# Nanobody substitutions against a Filifactor LytTR family protein

The target is a LytTR family DNA-binding domain-containing protein from Filifactor.

Target sequence: MKIQFLNDKYADDIVVTVSAKEYDVKVEKIINLLGKMNQGEEKLVVEKEEKIYLLKEDEIYSFFSQDGRIYAKTKEDTFITRERLYEIEERLEGKFIRISKSVLVNKNYIRSLEMEFNGKMILYLDNGEAEYTSRSYLKKIKQSLGL

Starting nanobody, numbered sequentially along the chain: QVQLVESGGGLVQAGDSLRLSCAASGRSISDYAMGWFRQALGKEREFVAVILKSGGTTYYTDSVKGRFTISRDNAKNTVYLQMNSLKPEDTAVYYCARIKPQEGRLLTFLQAADYWGQGTQVTVSS

In silico complex, binder last:
């Protein structure tokens, strides 16, 4: 299998062409792998106002616990999920970081971290949300981010 | 206790520019993120722009991106909002606020605002 990159500064988007003599199991595996990349992540089942929605992982900024319920927050909306935070943290390890007892954040939407003199951090997301990180979670956050 | 006083509002025509100032007294703002918010008649207060304590990171609501610029001068204990290409929909009372996040809860900038100025009216006629 030969792989090439062709730089085209006028291209609108990435085009992947698979050239083969026939459509076989190898080609099918390649197409399926590229299809998963192009779709992104698994869908999560969530609820809002008694309706069911399917969210992509990359649409979710954070999960948080409030009043015994777990919420998923996107850019425009907040949804209920039936999963517990520890279940979400385990299943989505590598994409979401636990920053406090009640909050998981999407690594891709962390805009900045500001270090405080007292050893705490303020974490800012792209959507303008912010939190002081708990001292008890600081070690875990640093490990997750390679700091 | 910090006191925030906004100035620079007024009546202008569409396409004009205004520069708002927020002078802080009683306490330094250098250790805090600072923000501009606005409230149009009959609407809820909304985030406009925020600048972090270092001044290197800024946020803007989508409707003002490319037109408004937030800046700060910590030596003068002052925050600015340069508003260019003003539109009638920018008409509102503009508020300066200090931003203080909380532990254990993600807050929006509006939710994290703990000290507010009195506001300055900006009116943009067509």
């Amino acid at each position: 299998m030969k792989i090439q990159f062709l730089n085209d500064k006028y291209a609108d988007d990435i085009v992947v062409t698979v050239s083969a003599k026939e459509y076989d199991v190898k080609v099918e595996k390649i197409i399926n792998l590229l299809g998963k990349m192009n779709q992104g992540e698994e869908k999560l089942v969530v609820e809002k106002e008694e309706k069911i929605y399917l969210l992509k992982e990359d649409e979710i900024y954070s999960f948080f616990s409030q009043d015994g319920r777990i919420y998923a927050k996107t850019k425009e909306d907040t949804f209920i999920t039936r999963e517990r935070l520890y279940e979400i943290e385990e299943r989505l390890e590598g994409k979401f970081i636990r920053i406090s007892k009640s909050v998981l954040v999407n690594k891709n939407y962390i805009r900045s971290l500001e270090m405080e003199f007292n050893g705490k951090m303020i974490l800012y997301l792209d959507n303008g949300e912010a939190e002081y990180t708990s001292r008890s979670y600081l070690k875990k956050i640093k490990q997750s981010l390679g700091l | 206790q910090v006191q925030l006083v906004e100035s620079g509002g007024g009546l202008v025509q569409a396409g004009d520019s205004l520069r708002l100032s927020c002078a802080a007294s009683g306490r330094s703002i250098s250790d805090y993120a600072m923000g501009w918010f606005r409230q149009a008649l009959g609407k809820e207060r909304e985030f406009v722009a925020v600048i972090l304590k270092s001044g290197g990171t800024t946020y803007y609501t989508d409707s003002v991106k490319g037109r408004f610029t937030i800046s700060r001068d910590n030596a003068k204990n002052t925050v600015y909002l340069q508003m260019n290409s003003l539109k009638p929909e920018d008409t509102a009372v503009y508020y300066c606020a200090r931003i203080k996040p909380q532990e254990g809860r993600l807050l929006t900038f509006l939710q994290a605002a703990d000290y507010w100025g009195q506001g300055t009216q900006v009116t943009v006629s067509s």

All structures here, and all verdicts on whether binding strengthens, weakens or stays level, come from computation rather than measurement.

## The CDR2 edge and CDR3 position 101

The first variant combines T to I at position 57, in the binder's CDR2, with Q to E at position 111, in CDR3. T57 rests against target R111, while binder Q111 has no persistent contact. Predicted binding rises. I57 still lies against target R111, and E111 also stays off the target. Isoleucine may cover the arginine's aliphatic stem better, but the paired substitutions cannot be credited separately. Both carry forward in the reference, the best design so far.

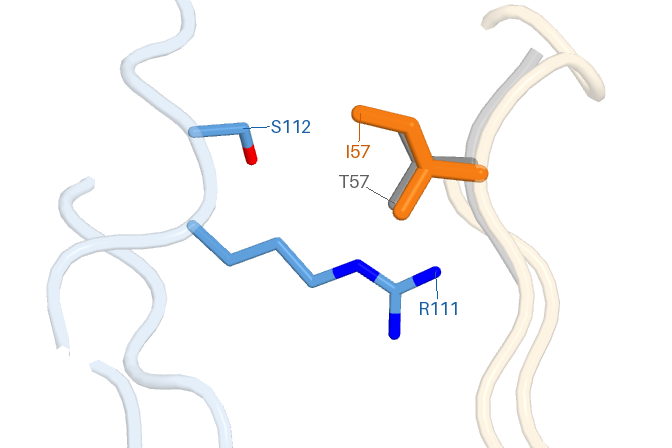
T to I at position 57 beside target R111 and S112, with the old side chain gray, the new one orange and target residues blue. Dashes in these pictures mark polar contacts in a single prediction; the discussion ignores those that don't recur across predictions.

Next is P to L at position 101, where the proline sits against target I122, A130 and E131. This variant's predicted affinity comes out ahead of the reference. L101 lies against target Y132, and the pose shifts. Binder L52 trades target E114 and Y124 for E116 and I122, binder K53 leaves E114, and I57 reaches it. Leucine suits an aromatic neighbor, though the gain may also come from the new seating of CDR2. L101 joins the reference.

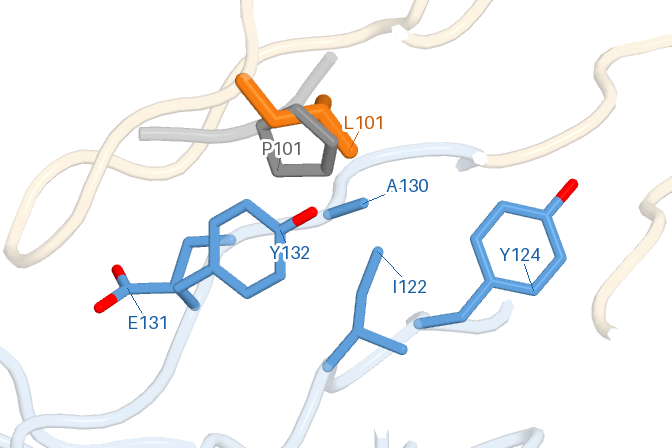
P to L at position 101, with target I122, Y124, A130, E131 and Y132.

## The Y124 patch and the CDR3 segment along E131

This variant has Y to H at position 59 and G to E at position 104. Y59 covers target I122 and Y124, and the G104 backbone hydrogen-bonds to target S102 and E131. Together, the substitutions strongly disfavor modelled binding, so the reference stays. H59 keeps Y124 and hydrogen-bonds to target E114, but lets go of I122. E104 touches target S100 and K101 and still bonds to S102 and E131. Lost hydrophobic cover or an acid placed near E131 could each be responsible.

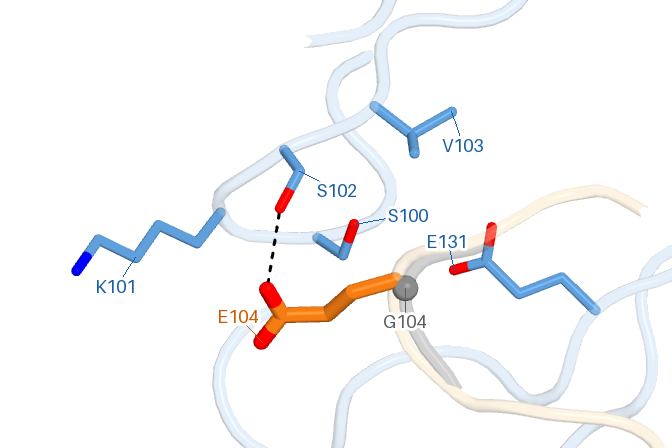
G to E at position 104, with target S100, K101, S102, V103 and E131.

Binder F109 lies against target Y124 and A130, and the substitution here is F to I at position 109. With it, the binder is predicted to fall far short of the reference. No reliable pose emerges, so there are no new contacts to read. A shorter, branched side chain probably cannot replace a flat ring against Y124.

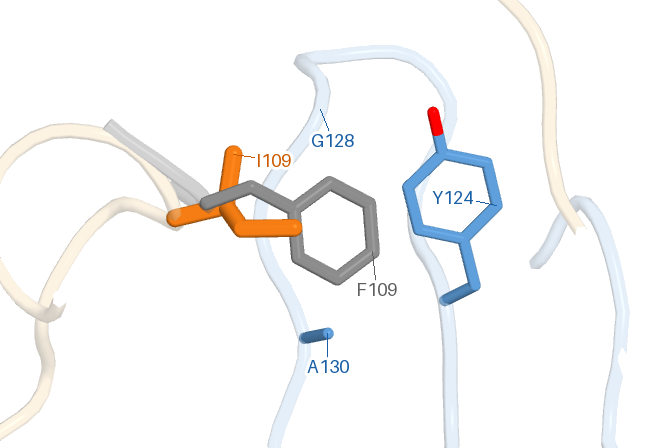
F to I at position 109, overlaid on the reference pose near target Y124, G128 and A130.

L to S at position 106 changes a residue nestled among target V103, L125, E129, A130 and E131, with its backbone bonded to E131. Computed affinity moves downward. S106 keeps the backbone bond, adds a side-chain hydrogen bond to E131 and still touches E129, but it loses V103, L125 and A130. The polar bond apparently does not repay the lost hydrophobic packing.

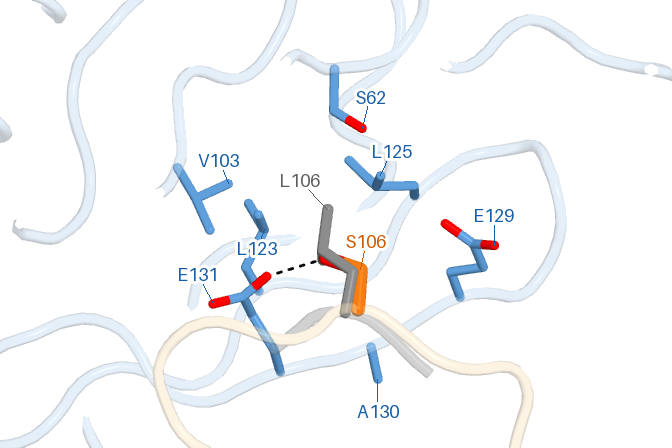
L to S at position 106, with target residues including V103, L125, E129, A130 and E131.

The next variant pairs Y to F at position 59 with F to Y at position 109. Both original rings touch target Y124, with Y59 also on I122 and F109 on A130. Binding drops sharply in the model, which cannot place the binder with confidence. Position 59 may need its hydroxyl, or position 109 may have no room for one. The pair cannot tell us which.

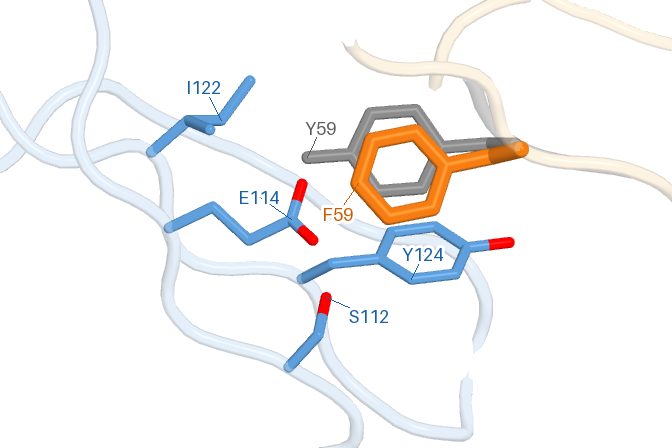
Y to F at position 59, overlaid on the reference pose near target S112, E114, I122 and Y124.

L to I at position 106 puts an isomer in place of the leucine beside target V103, L125 and E129 through E131. Its predicted affinity comes out far behind the reference, and no dependable pose is found. Hydrophobicity alone seems insufficient. Branching next to the backbone may crowd the segment that bonds to E131, which would explain why the small serine costs less.

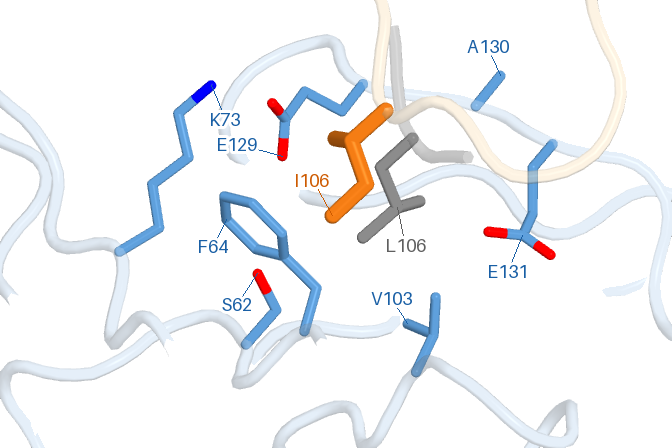
L to I at position 106, overlaid on the reference pose with target residues including V103, E129, A130 and E131.

F to M at position 109 swaps the ring on target Y124 and A130 for a flexible hydrophobic chain. Applied to the reference, it heavily disfavors predicted binding. M109 reaches Y124 but not A130, and binder Y59 loses target I122. The ring likely fills this space in a way that also steadies its neighbors.

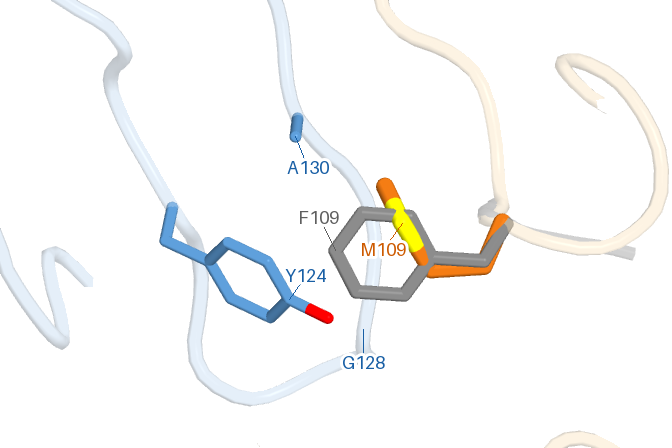
F to M at position 109, with target Y124, G128 and A130.

## The surface from E114 to Y132

Here I to S at position 57 comes with L to P at position 101, which restores the starting proline. In the reference, I57 lies along target E114 and E116, and L101 against Y132. With both substitutions, the binder is expected to underperform the reference badly. S57 holds no lasting contact, P101 returns to target I122, A130 and E131, and binder L52 slides back to E114 and Y124. This largely undoes the earlier shift, supporting the idea that position 101 sets how CDR2 sits, although the serine may add its own cost.

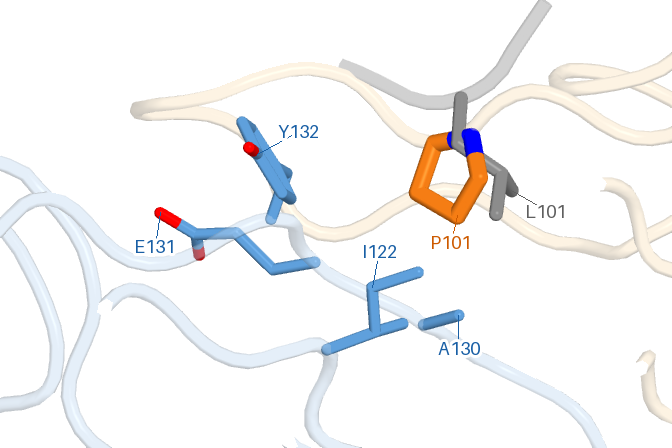
L to P at position 101, with target I122, A130, E131 and Y132.

R to P at position 105 alters a residue whose backbone hydrogen-bonds to target E131. Modelled affinity moves downward. P105 only grazes A130 and E131, its bond to E131 is gone, and binder G104 loses its bond to target S102. Proline has no backbone NH to donate and restricts the loop, either of which could explain the loss.

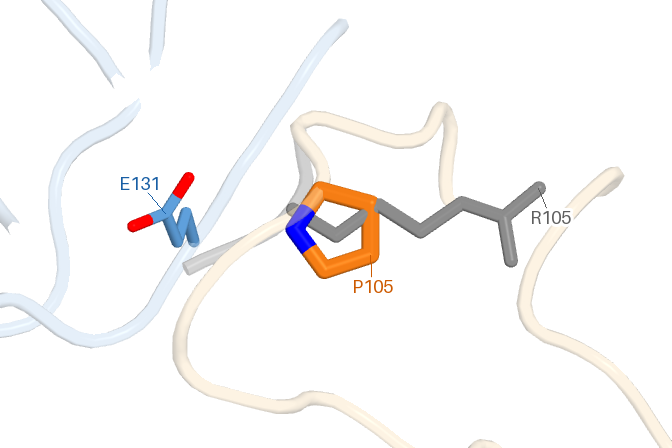
R to P at position 105 beside target E131.

Next come Q to L at position 102 and T to V at position 108. Binder Q102 pairs backbone to backbone with target Y132, while T108 just brushes target N127, G128 and E129. Predicted binding drops steeply, and the model settles on no trustworthy pose. Both substitutions remove polar groups that might support the loop's shape, but the contacts do not explain the result.

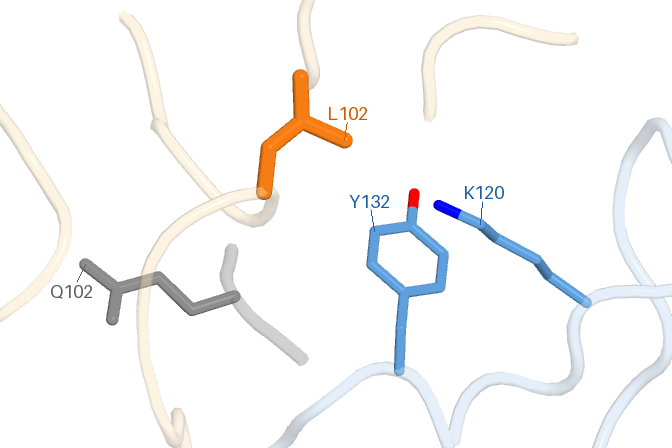
Q to L at position 102, overlaid on the reference pose near target K120 and Y132.

Y to L at position 59 replaces the ring that spans target I122 and Y124. The variant's computed affinity comes out far behind the reference. L59 keeps only Y124. Elsewhere, I57 loses target E116 and L106 loses its backbone bond to E131, while binder E103 gains a salt bridge to target K120. Histidine also missed I122, so tyrosine's reach probably matters. The same salt bridge appeared in that variant too, and it rescues neither.

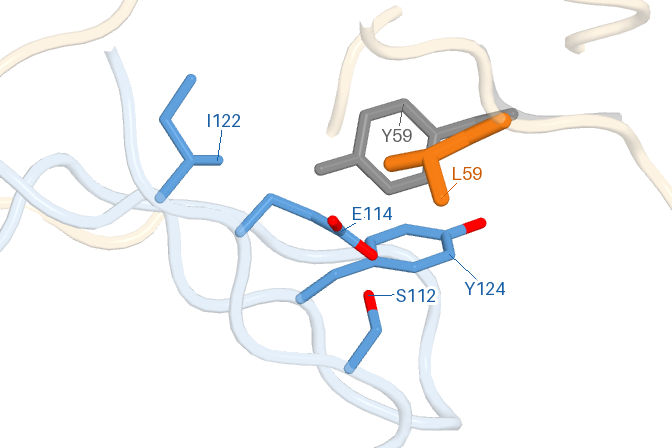
Y to L at position 59, with target S112, E114, I122 and Y124.

L to G at position 101 removes the side chain resting on target Y132. This greatly disfavors binding in the model and leaves the pose uncertain. Glycine offers Y132 no side chain to lean on and may loosen CDR3. With the proline results, this suggests the position benefits from a hydrophobic side chain long enough to reach that ring.

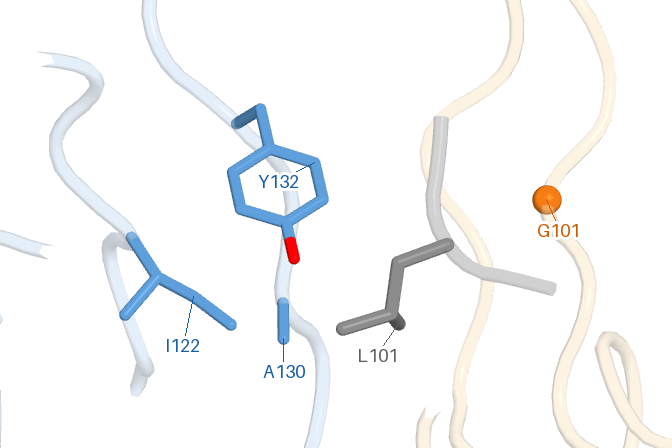
L to G at position 101, overlaid on the reference pose near target I122, A130 and Y132.

Another variant combines I to N at position 57 with T to V at position 108. I57 runs along target E114 and E116, and T108 skims the target's N127 to E129 stretch. This binder is predicted to trail the reference by a wide margin, with no convincing placement. Asparagine may suit the glutamates' aliphatic stems less well than isoleucine does. However, V108 was also in an earlier variant that fared poorly, so the cause stays open.

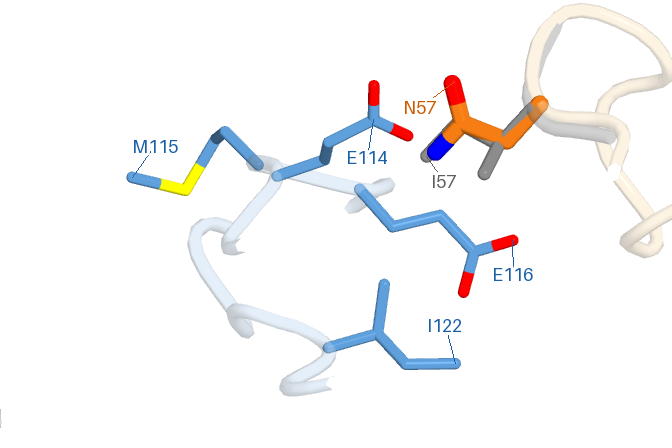
I to N at position 57, overlaid on the reference pose near target E114, M115, E116 and I122.

## Around I122, Y124 and A130

F to A at position 109 trims the ring on target Y124 and A130 to a methyl group. Expected affinity moves far downward, and the pose cannot be pinned down. Alanine presumably leaves a gap. Along with isoleucine and methionine, it points to a need for phenylalanine's size and flat shape.

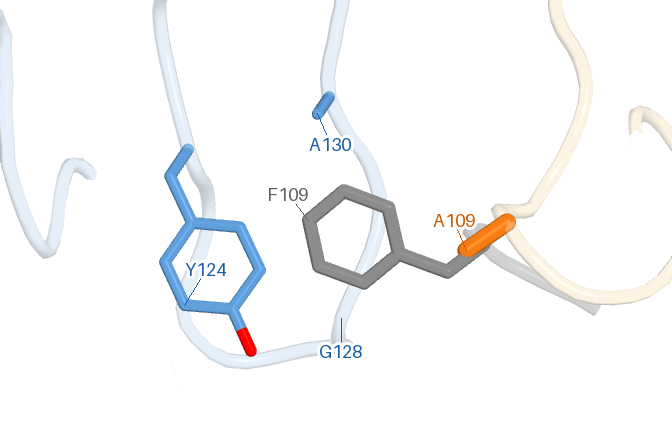
F to A at position 109, overlaid on the reference pose near target Y124, G128 and A130.

L to V at position 52 is tried alongside Y to H at position 59. L52 touches target E116 and I122, and Y59 touches I122 and Y124. Binding drops heavily by prediction, and no well-defined complex results. Shrinking both side chains plausibly uncovers I122, though valine's share of the loss is unknown.

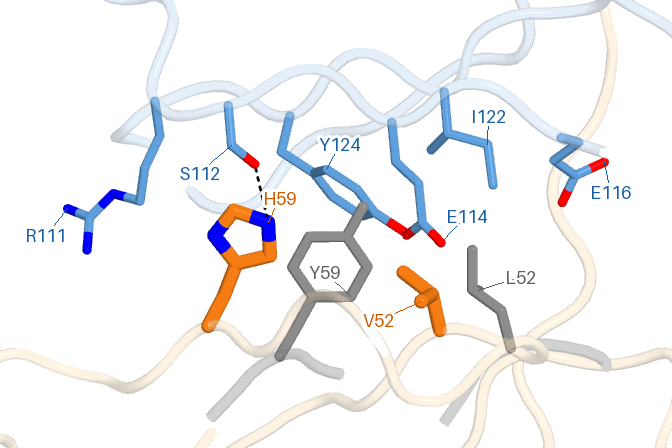
Y to H at position 59 and L to V at position 52, with target residues including E114, E116, I122 and Y124.

L to S at position 107 changes a residue whose backbone pairs with that of target A130. Predicted affinity comes out about even with the reference, which is kept. S107 preserves the backbone bond, and L101 picks up a contact with A130. This position appears to work through its main chain, unlike the neighboring L106.

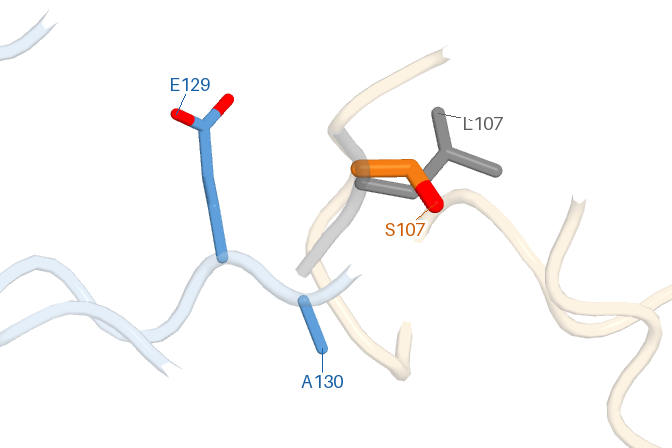
L to S at position 107, with target E129 and A130.

## What this target wants from a binder

The best design carries T to I at position 57, P to L at position 101 and Q to E at position 111. It is predicted to bind far better than the starting nanobody, with moderate confidence in the modelled interface.

Best design: QVQLVESGGGLVQAGDSLRLSCAASGRSISDYAMGWFRQALGKEREFVAVILKSGGITYYTDSVKGRFTISRDNAKNTVYLQMNSLKPEDTAVYYCARIKLQEGRLLTFLEAADYWGQGTQVTVSS

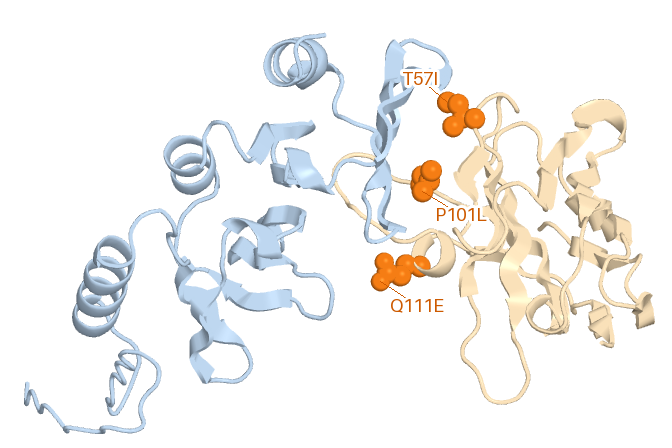
The whole final complex, with the target pale blue, the binder pale orange and side chains that differ from the start as orange spheres.

The predictions favor a CDR3 whose backbone, at positions 102, 104, 105 and 107, hydrogen-bonds along target A130, E131 and Y132, with G104 also reaching target S102. Serine is tolerated at position 107, while proline at 105 is best avoided.

Around that backbone, they favor hydrophobic side chains of particular shapes: leucine at 101 against target Y132, leucine at 106 against V103 and L125, phenylalanine at 109 on Y124 and A130, and tyrosine at 59 across I122 and Y124. Binder L52 and I57 extend the interface to target E114 and E116, though neither was tested alone. Nor was binder E111, which sits near the like-charged target E129 and has no demonstrated benefit of its own.

Avoid shrinking the side chains at 59, 101, 106 and 109, or assuming that a similar hydrophobic residue will do. In these models, an added hydrogen bond or salt bridge does not make up for lost packing.